# Mutational analysis of a minibinder against dodecin

The target is dodecin, with the sequence: MTAVKIIKVLGTSTESWEDAAHEAVSEASKTVDNISGVEIRDHTAKVEDGSITEYKATVEVAFPVRDGS

The starting design is a 92-residue minibinder: MELLMRLTLFSKGNKIKAEIYRDDDGNLRIKVKVESDDEDDEEEEKELEMTITFADGSVITTKFMAKNKQEVPITFEGAPSGIVNVSIQVLN

Backbone model:
Amino acid sequence: MTAVKIIKVLGTSTESWEDAAHEAVSEASKTVDNISGVEIRDHTAKVEDGSITEYKATVEVAFPVRDGS
Amino acid sequence: MELLMRLTLFSKGNKIKAEIYRDDDGNLRIKVKVESDDEDDEEEEKELEMTITFADGSVITTKFMAKNKQEVPITFEGAPSGIVNVSIQVLN
């Protein structure tokens, strides 16, 4: 096994980019097994009335080519 | 895309470089890069805290992770105009 597949998933949170990434990974885990890596590639925050109301993380999720067998 | 500010800061043995832009949609875009002088710590993630003070008196504080020498792009949609101060520090 020498290859890794990478998918991009958008996660959101009211708390932080790390929590948004967690949500993205949680969603990805419903369709892929053996996630081996996670990296936040973009950090977006929505600002309303001078405060952050939403965090969005664009996350690359890495897993091996061989499915969860 | 309009460059607003370029910063070099130091925190806990790290050099932090940041570039702050206004994009064509009016969003605030920030690119942050942290460089450690610890040769053995290539893959260690640093937790950074960034505080931005705007001309209208509002203050945004947020935290994010960065790997050594990795550029971290951050976008604030709907941020106020007029930046008074930006500070960034390493927490770990």
């Amino acid at each position: 096994m020498t290859a890794v597949k990478i998918i991009k998933v958008l996660g959101t949170s009211t708390e932080s980019w790390e929590d948004a990434a967690h949500e993205a990974v949680s969603e990805a885990s419903k369709t892929v097994d053996n996630i081996s890596g996670v990296e936040i590639r973009d950090h977006t925050a929505k600002v309303e009335d001078g405060s952050i109301t939403e965090y969005k993380a664009t996350v690359e999720v890495a897993f091996p080519v061989r499915d969860g067998s | 895309m309009e460059l607003l500010m370029r910063l070099t800061l130091f925190s806990k043995g790290n050099k932090i470089k940041a570039e702050i832009y206004r994009d064509d949609d009016g969003n605030l875009r920030i690119k942050v890069k942290v460089e450690s002088d610890d040769e053995d710590d290539e893959e260690e993630e640093k937790e950074l805290e960034m505080t931005i003070t705007f001309a209208d008196g509002s203050v945004i504080t947020t935290k994010f992770m960065a790997k050594n020498k990795q550029e971290v792009p951050i976008t604030f949609e709907g941020a106020p105009s007029g930046i008074v101060n930006v500070s960034i520090q390493v927490l770990n």

All structures and effects on binding described here are estimates from computation, and none has been measured.

## 1. Ile74 to Met, Glu77 to Arg and Gly78 to Asp

The binder with these mutations should bind far less avidly than the incumbent, here the starting design. In the incumbent, Ile74 rests against target Trp17 and His43, while Glu77 touches target Thr44 and pairs its backbone with target Ala45 and Val47. Gly78, in the following loop, grazes that valine. The variant has no reliable placement on the target, and no one mutation can be blamed.

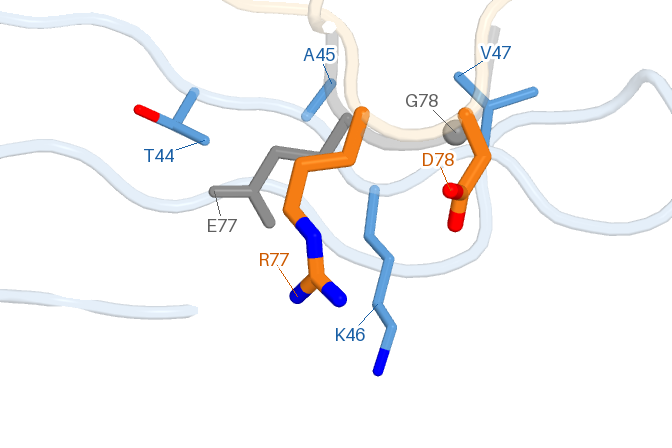
Glu77 to Arg and Gly78 to Asp, laid onto the earlier pose beside target Thr44 to Val47, with old side chains gray, new ones orange and target residues blue. Throughout, dashed lines are the polar contacts of just the one model drawn; a bond that most other predictions lack is treated as absent in the text.

## 2. Phe76 to Glu

This variant is predicted to bind much less strongly than the incumbent. Phe76 lies against target Trp17, Ala45 and Val47, and with glutamate there no dependable pose emerges. The likely cause is the cost of burying a charge against a nonpolar patch.

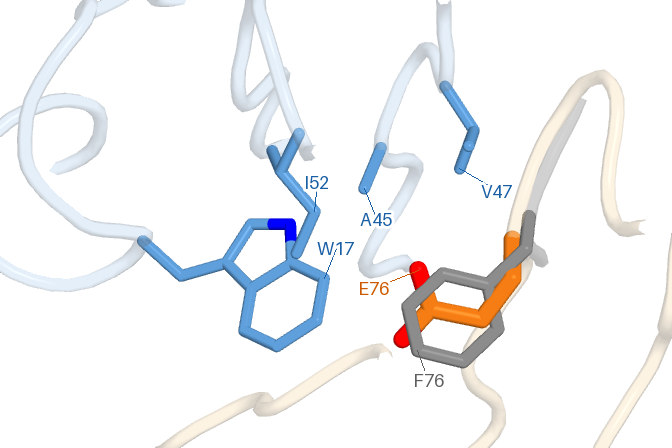
Phe76 to Glu, laid onto the earlier pose near target Trp17, Ala45, Val47 and Ile52.

## 3. Gln70 to Ser

The computed outcome of this mutation is flat for binding. Gln70, in a loop, hydrogen-bonds to target Glu39, whereas the shorter serine makes no lasting contact. The bond appears dispensable, perhaps because water can replace it, and the incumbent stays.

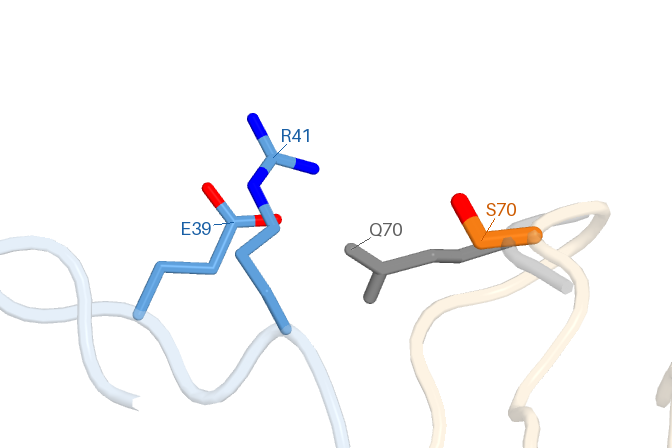
Gln70 to Ser near target Glu39 and Arg41.

## 4. Ser58 to Thr and Ile60 to Leu

Predicted affinity after these mutations stands above that of the incumbent, and both are carried forward. Ser58 only brushes target Gly50, while threonine, with its extra methyl group, settles against it. Ile60 touches target Val47 and Ile52, and leucine keeps only the valine.

Elsewhere, binder Met65 loses its backbone hydrogen bond to target Glu18, and binder Phe76 its contact with target Trp17. A closer fit at the target's loop may outweigh these losses, but neither mutation is tested alone.

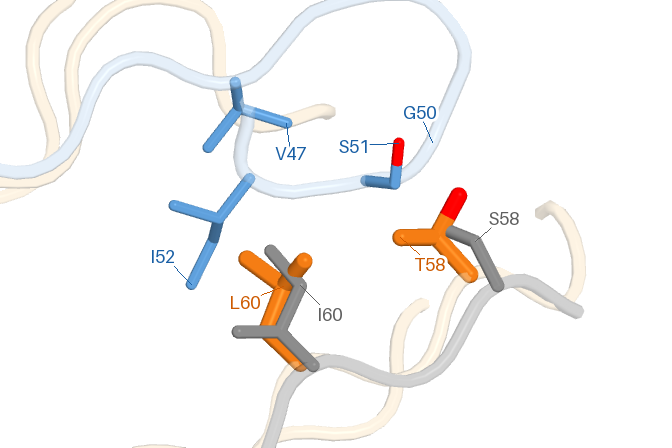
Ser58 to Thr and Ile60 to Leu near target Val47, Gly50, Ser51 and Ile52.

## 5. Pro73 to Arg

Binding is modelled as tighter with this mutation, and the variant becomes the incumbent. Proline merely rests against target Asp42, whereas arginine forms a salt bridge with it and preserves the backbone hydrogen bonds to target His43. Charge pairing plausibly explains the gain, and arginine also suits a strand better than proline does.

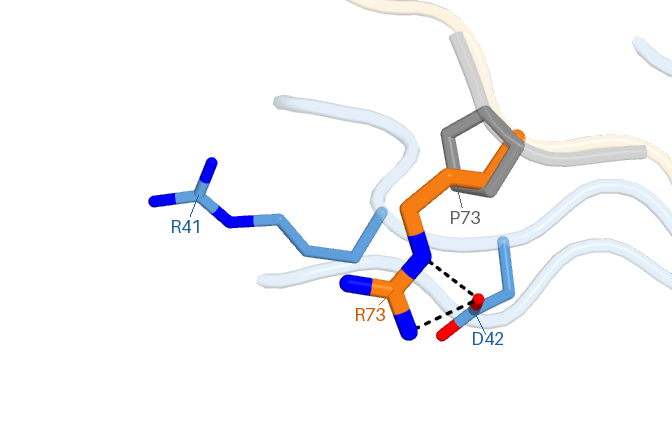
Pro73 to Arg near target Arg41 and Asp42.

## 6. Ser11 to Asp

The binder with this mutation should bind about as avidly as the incumbent, which is retained. Neither residue at this strand position engages the target. Binder Val72 loses its contact with target His43, at no evident cost.

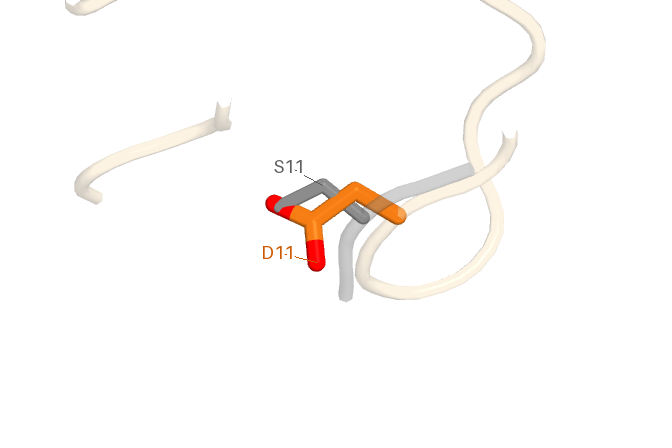
Ser11 to Asp, with no target residue close enough to draw.

## 7. Thr61 to Val and Glu77 to Arg

This variant is expected to bind far less strongly than the incumbent. Thr61 only skims target Ile52 and Tyr55, while Glu77 belongs to the strand that pairs with the target. No convincing complex is obtained. Since step 1 shares Arg77, suspicion falls on this charge reversal, although Val61 may contribute.

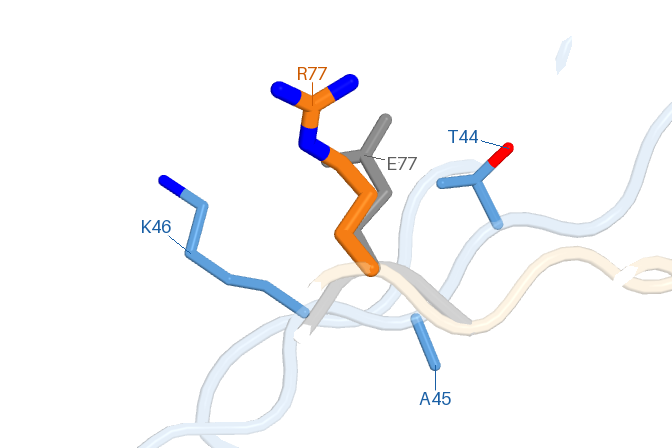
Glu77 to Arg, laid onto the earlier pose near target Thr44, Ala45 and Lys46.

## 8. Arg29 to Glu, Thr75 to Leu and Glu77 to Ser

The computed outcome of these mutations is strongly negative for binding. Arg29 has no stable contact with the target, but the backbone of Thr75 bonds to target His43 and Ala45, continuing the pairing made by Glu77. The pose again becomes uncertain. Losing the glutamate, which lies near target Lys46, may matter more than what replaces it, but that mutation is never isolated.

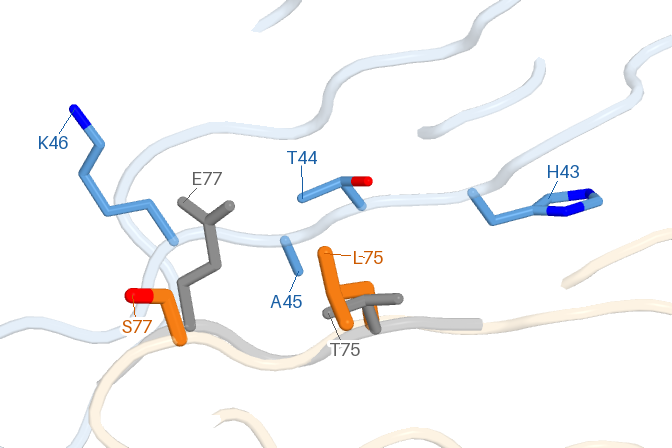
Thr75 to Leu and Glu77 to Ser, laid onto the earlier pose beside target His43 to Lys46.

## 9. Ile74 to Tyr

Predicted affinity after this mutation stands far below that of the incumbent. Tyrosine touches target Trp17 and His43 just as isoleucine does, but binder Phe64 loses its contact with the tryptophan. The larger ring probably crowds a site that several binder side chains share.

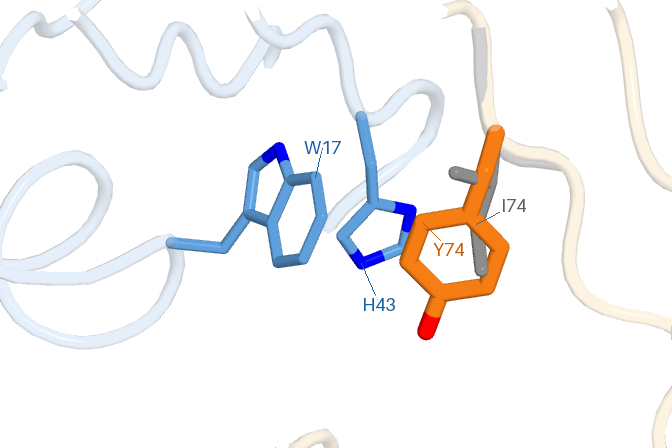
Ile74 to Tyr beside target Trp17 and His43.

## 10. Ser11 to Asp and Ser87 to Leu

Binding is probably looser with these mutations than in the incumbent. Neither position holds a contact with the target before or after. Asp11 alone is neutral in step 6, which implicates Leu87 or the combination, but the contacts offer no mechanism.

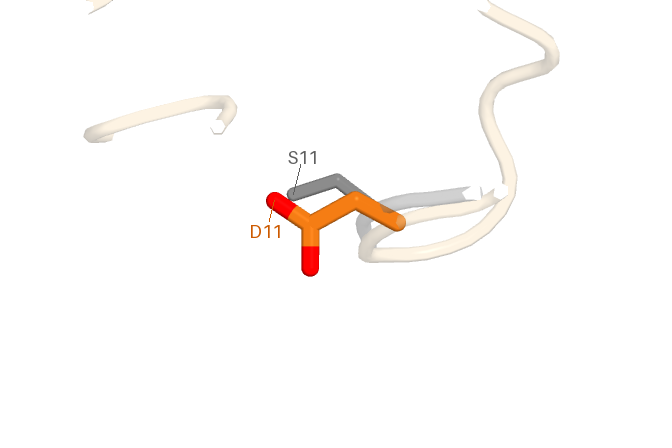
Ser11 to Asp, too far from the target for any of its residues to appear.

## 11. Thr58 to Tyr

The binder with this mutation should bind less avidly than the incumbent. Tyrosine keeps the contact with target Gly50 and also reaches target Asp49, while binder Leu60 gains target Ile52. The added contact evidently does not help, possibly because a bulky ring fits this loop less well than threonine.

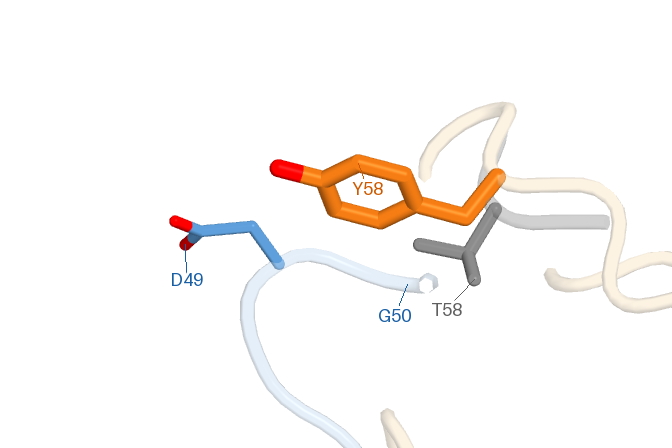
Thr58 to Tyr beside target Asp49 and Gly50.

## 12. Met65 to Ile, Ile74 to Val and Ala79 to Val

This variant is predicted to bind less strongly than the incumbent. Ile65 still lies against target Glu18, and Val74 against target Trp17 and His43. Val79 presses on target Val47, which alanine only grazes. The smaller Val74 may underfill its site, but the contacts do not identify a cause.

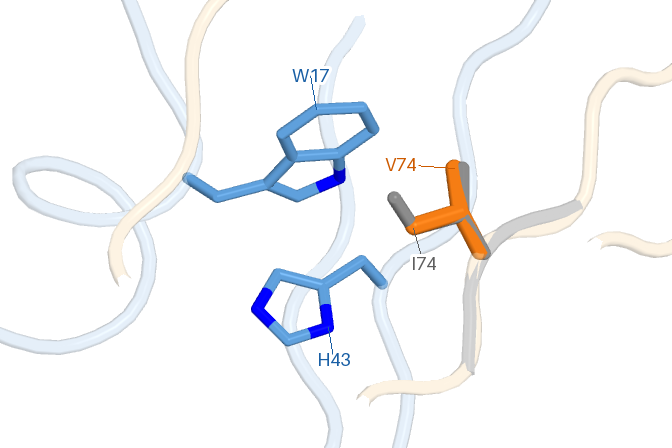
Ile74 to Val beside target Trp17 and His43.

## 13. Leu9 to Phe, Phe64 to Leu and Arg73 to Pro

The computed outcome of these mutations is negative for binding. Position 9 stays clear of the target, Leu64 keeps the contact with target Trp17, and binder Thr62 gains a hydrogen bond to target Tyr55. Proline, however, gives up the salt bridge to target Asp42. This reverses step 5 and could account for the decline, leaving the other mutations unresolved.

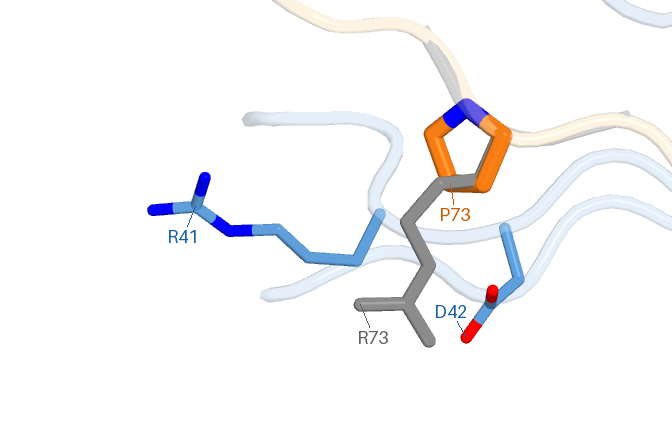
Arg73 to Pro near target Arg41 and Asp42.

## 14. Gln70 to Asn, Val72 to Tyr and Ala79 to Met

Predicted affinity after these mutations stands far below that of the incumbent. Asn70 loses the glutamine's faint contact with target Glu39 and Ile40, Tyr72 takes the valine's place against target His43, and Met79 leans on target Val47. Binder Arg73 also loses a backbone hydrogen bond to the histidine. As shortening residue 70 is harmless in step 3, added bulk at 72 or 79 is the likelier cause.

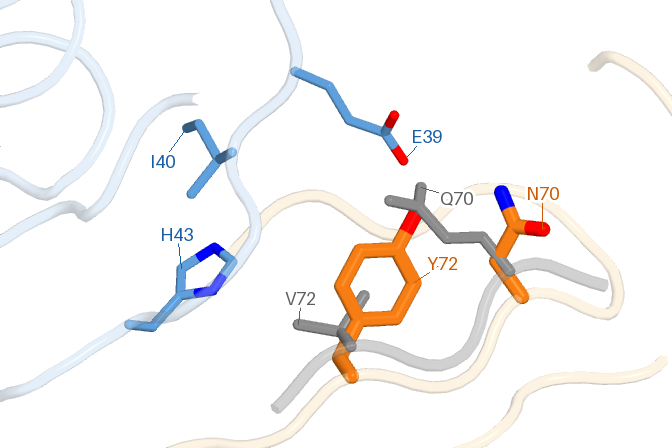
Gln70 to Asn and Val72 to Tyr near target Glu39, Ile40 and His43.

## 15. Met65 to Lys, Arg73 to Pro and Thr75 to Val

Binding is modelled as looser with these mutations than in the incumbent. Lys65 adds a salt bridge to the existing contact with target Glu18, and Val75 keeps its backbone pairing while gaining target Thr44. Pro73 again forfeits the salt bridge to target Asp42, and the new contacts apparently fail to compensate.

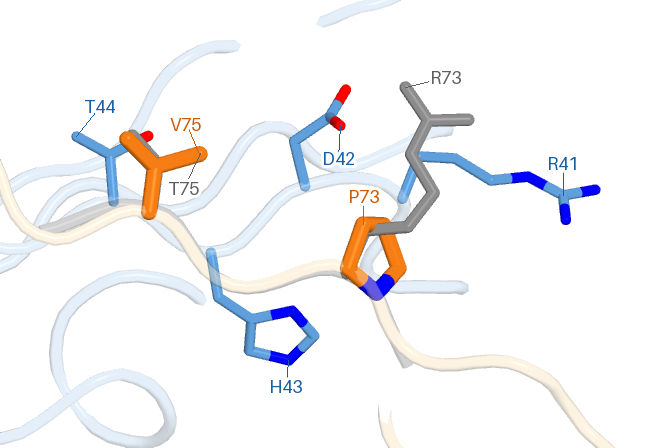
Arg73 to Pro and Thr75 to Val beside target Arg41 to Thr44.

## 16. Thr58 to Glu and Thr75 to Ala

The binder with these mutations should bind far less avidly than the incumbent. Glu58 loses the close fit against target Gly50 and places a negative charge near target Asp49. Ala75 keeps the backbone bonds to target His43 and Ala45, but alanine favors strands less than threonine does. Either repulsion or a less stable strand could be responsible.

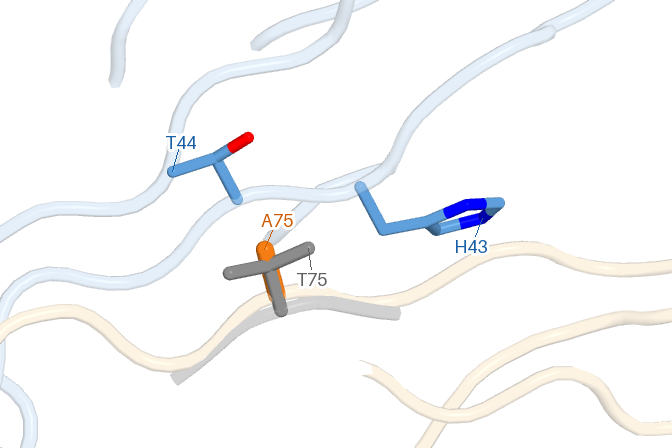
Thr75 to Ala beside target His43 and Thr44.

## 17. Leu7 to Pro, Leu9 to Phe and Gln70 to Ala

This variant is predicted to bind more strongly than the incumbent and replaces it. Loop position 7 and strand position 9 have no persistent target contact in either form. Ala70 gives up the slight touch on target Glu39 and Ile40, and binder Val72 loses its contact with target His43. These changes do not explain the gain, which may arise within the binder's own fold.

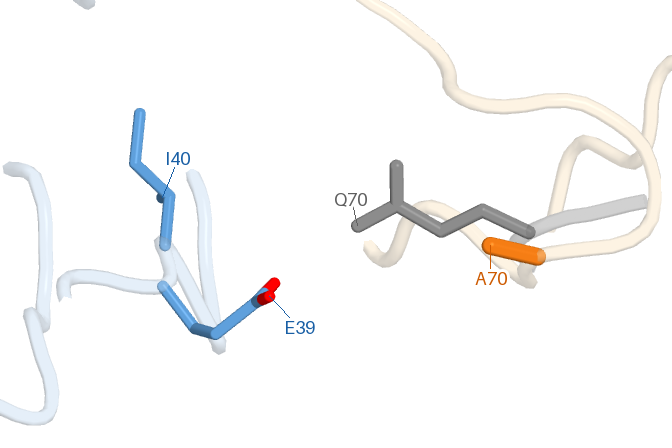
Gln70 to Ala near target Glu39 and Ile40.

## The final design and the requirements of the target

The best design overall comes from step 17 and has the sequence: MELLMRPTFFSKGNKIKAEIYRDDDGNLRIKVKVESDDEDDEEEEKELEMTITFADGTVLTTKFMAKNKAEVRITFEGAPSGIVNVSIQVLN

It carries Leu7 to Pro, Leu9 to Phe, Ser58 to Thr, Ile60 to Leu, Gln70 to Ala and Pro73 to Arg, and is predicted to bind far better than the starting design. In its confidently modelled interface, binder Lys67 forms a salt bridge with target Glu39, and binder Met65 again makes its backbone hydrogen bond to target Glu18.

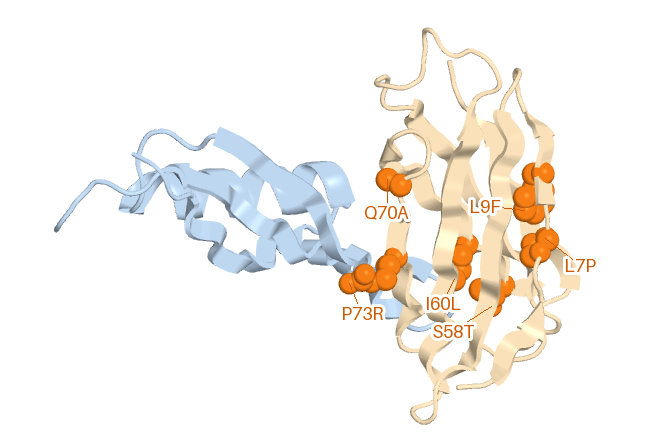
The final complex, with the target pale blue, the binder pale orange and side chains that differ from the start as orange spheres.

The predictions favor a binder strand, residues 73 to 77, whose backbone pairs with target His43, Ala45 and Val47. Along it they favor arginine at 73 opposite target Asp42, a medium-sized aliphatic isoleucine at 74 against target Trp17 and His43, and a nonpolar phenylalanine at 76 over target Ala45 and Val47. Thr75 and Glu77 seem best retained, though both are changed only in combination. On the neighboring binder strand, Thr62 and Phe64 cover target Trp17, Leu60 meets target Val47, and a compact Thr58 suits target Gly50.

The predictions disfavor a negative charge at binder position 76, proline at 73 and tyrosine at 58 or 74. Less certainly, they disfavor bulk at 72 or 79 and glutamate at 58. Position 70 appears not to need a hydrogen bond, and additional contacts do not by themselves improve predicted binding.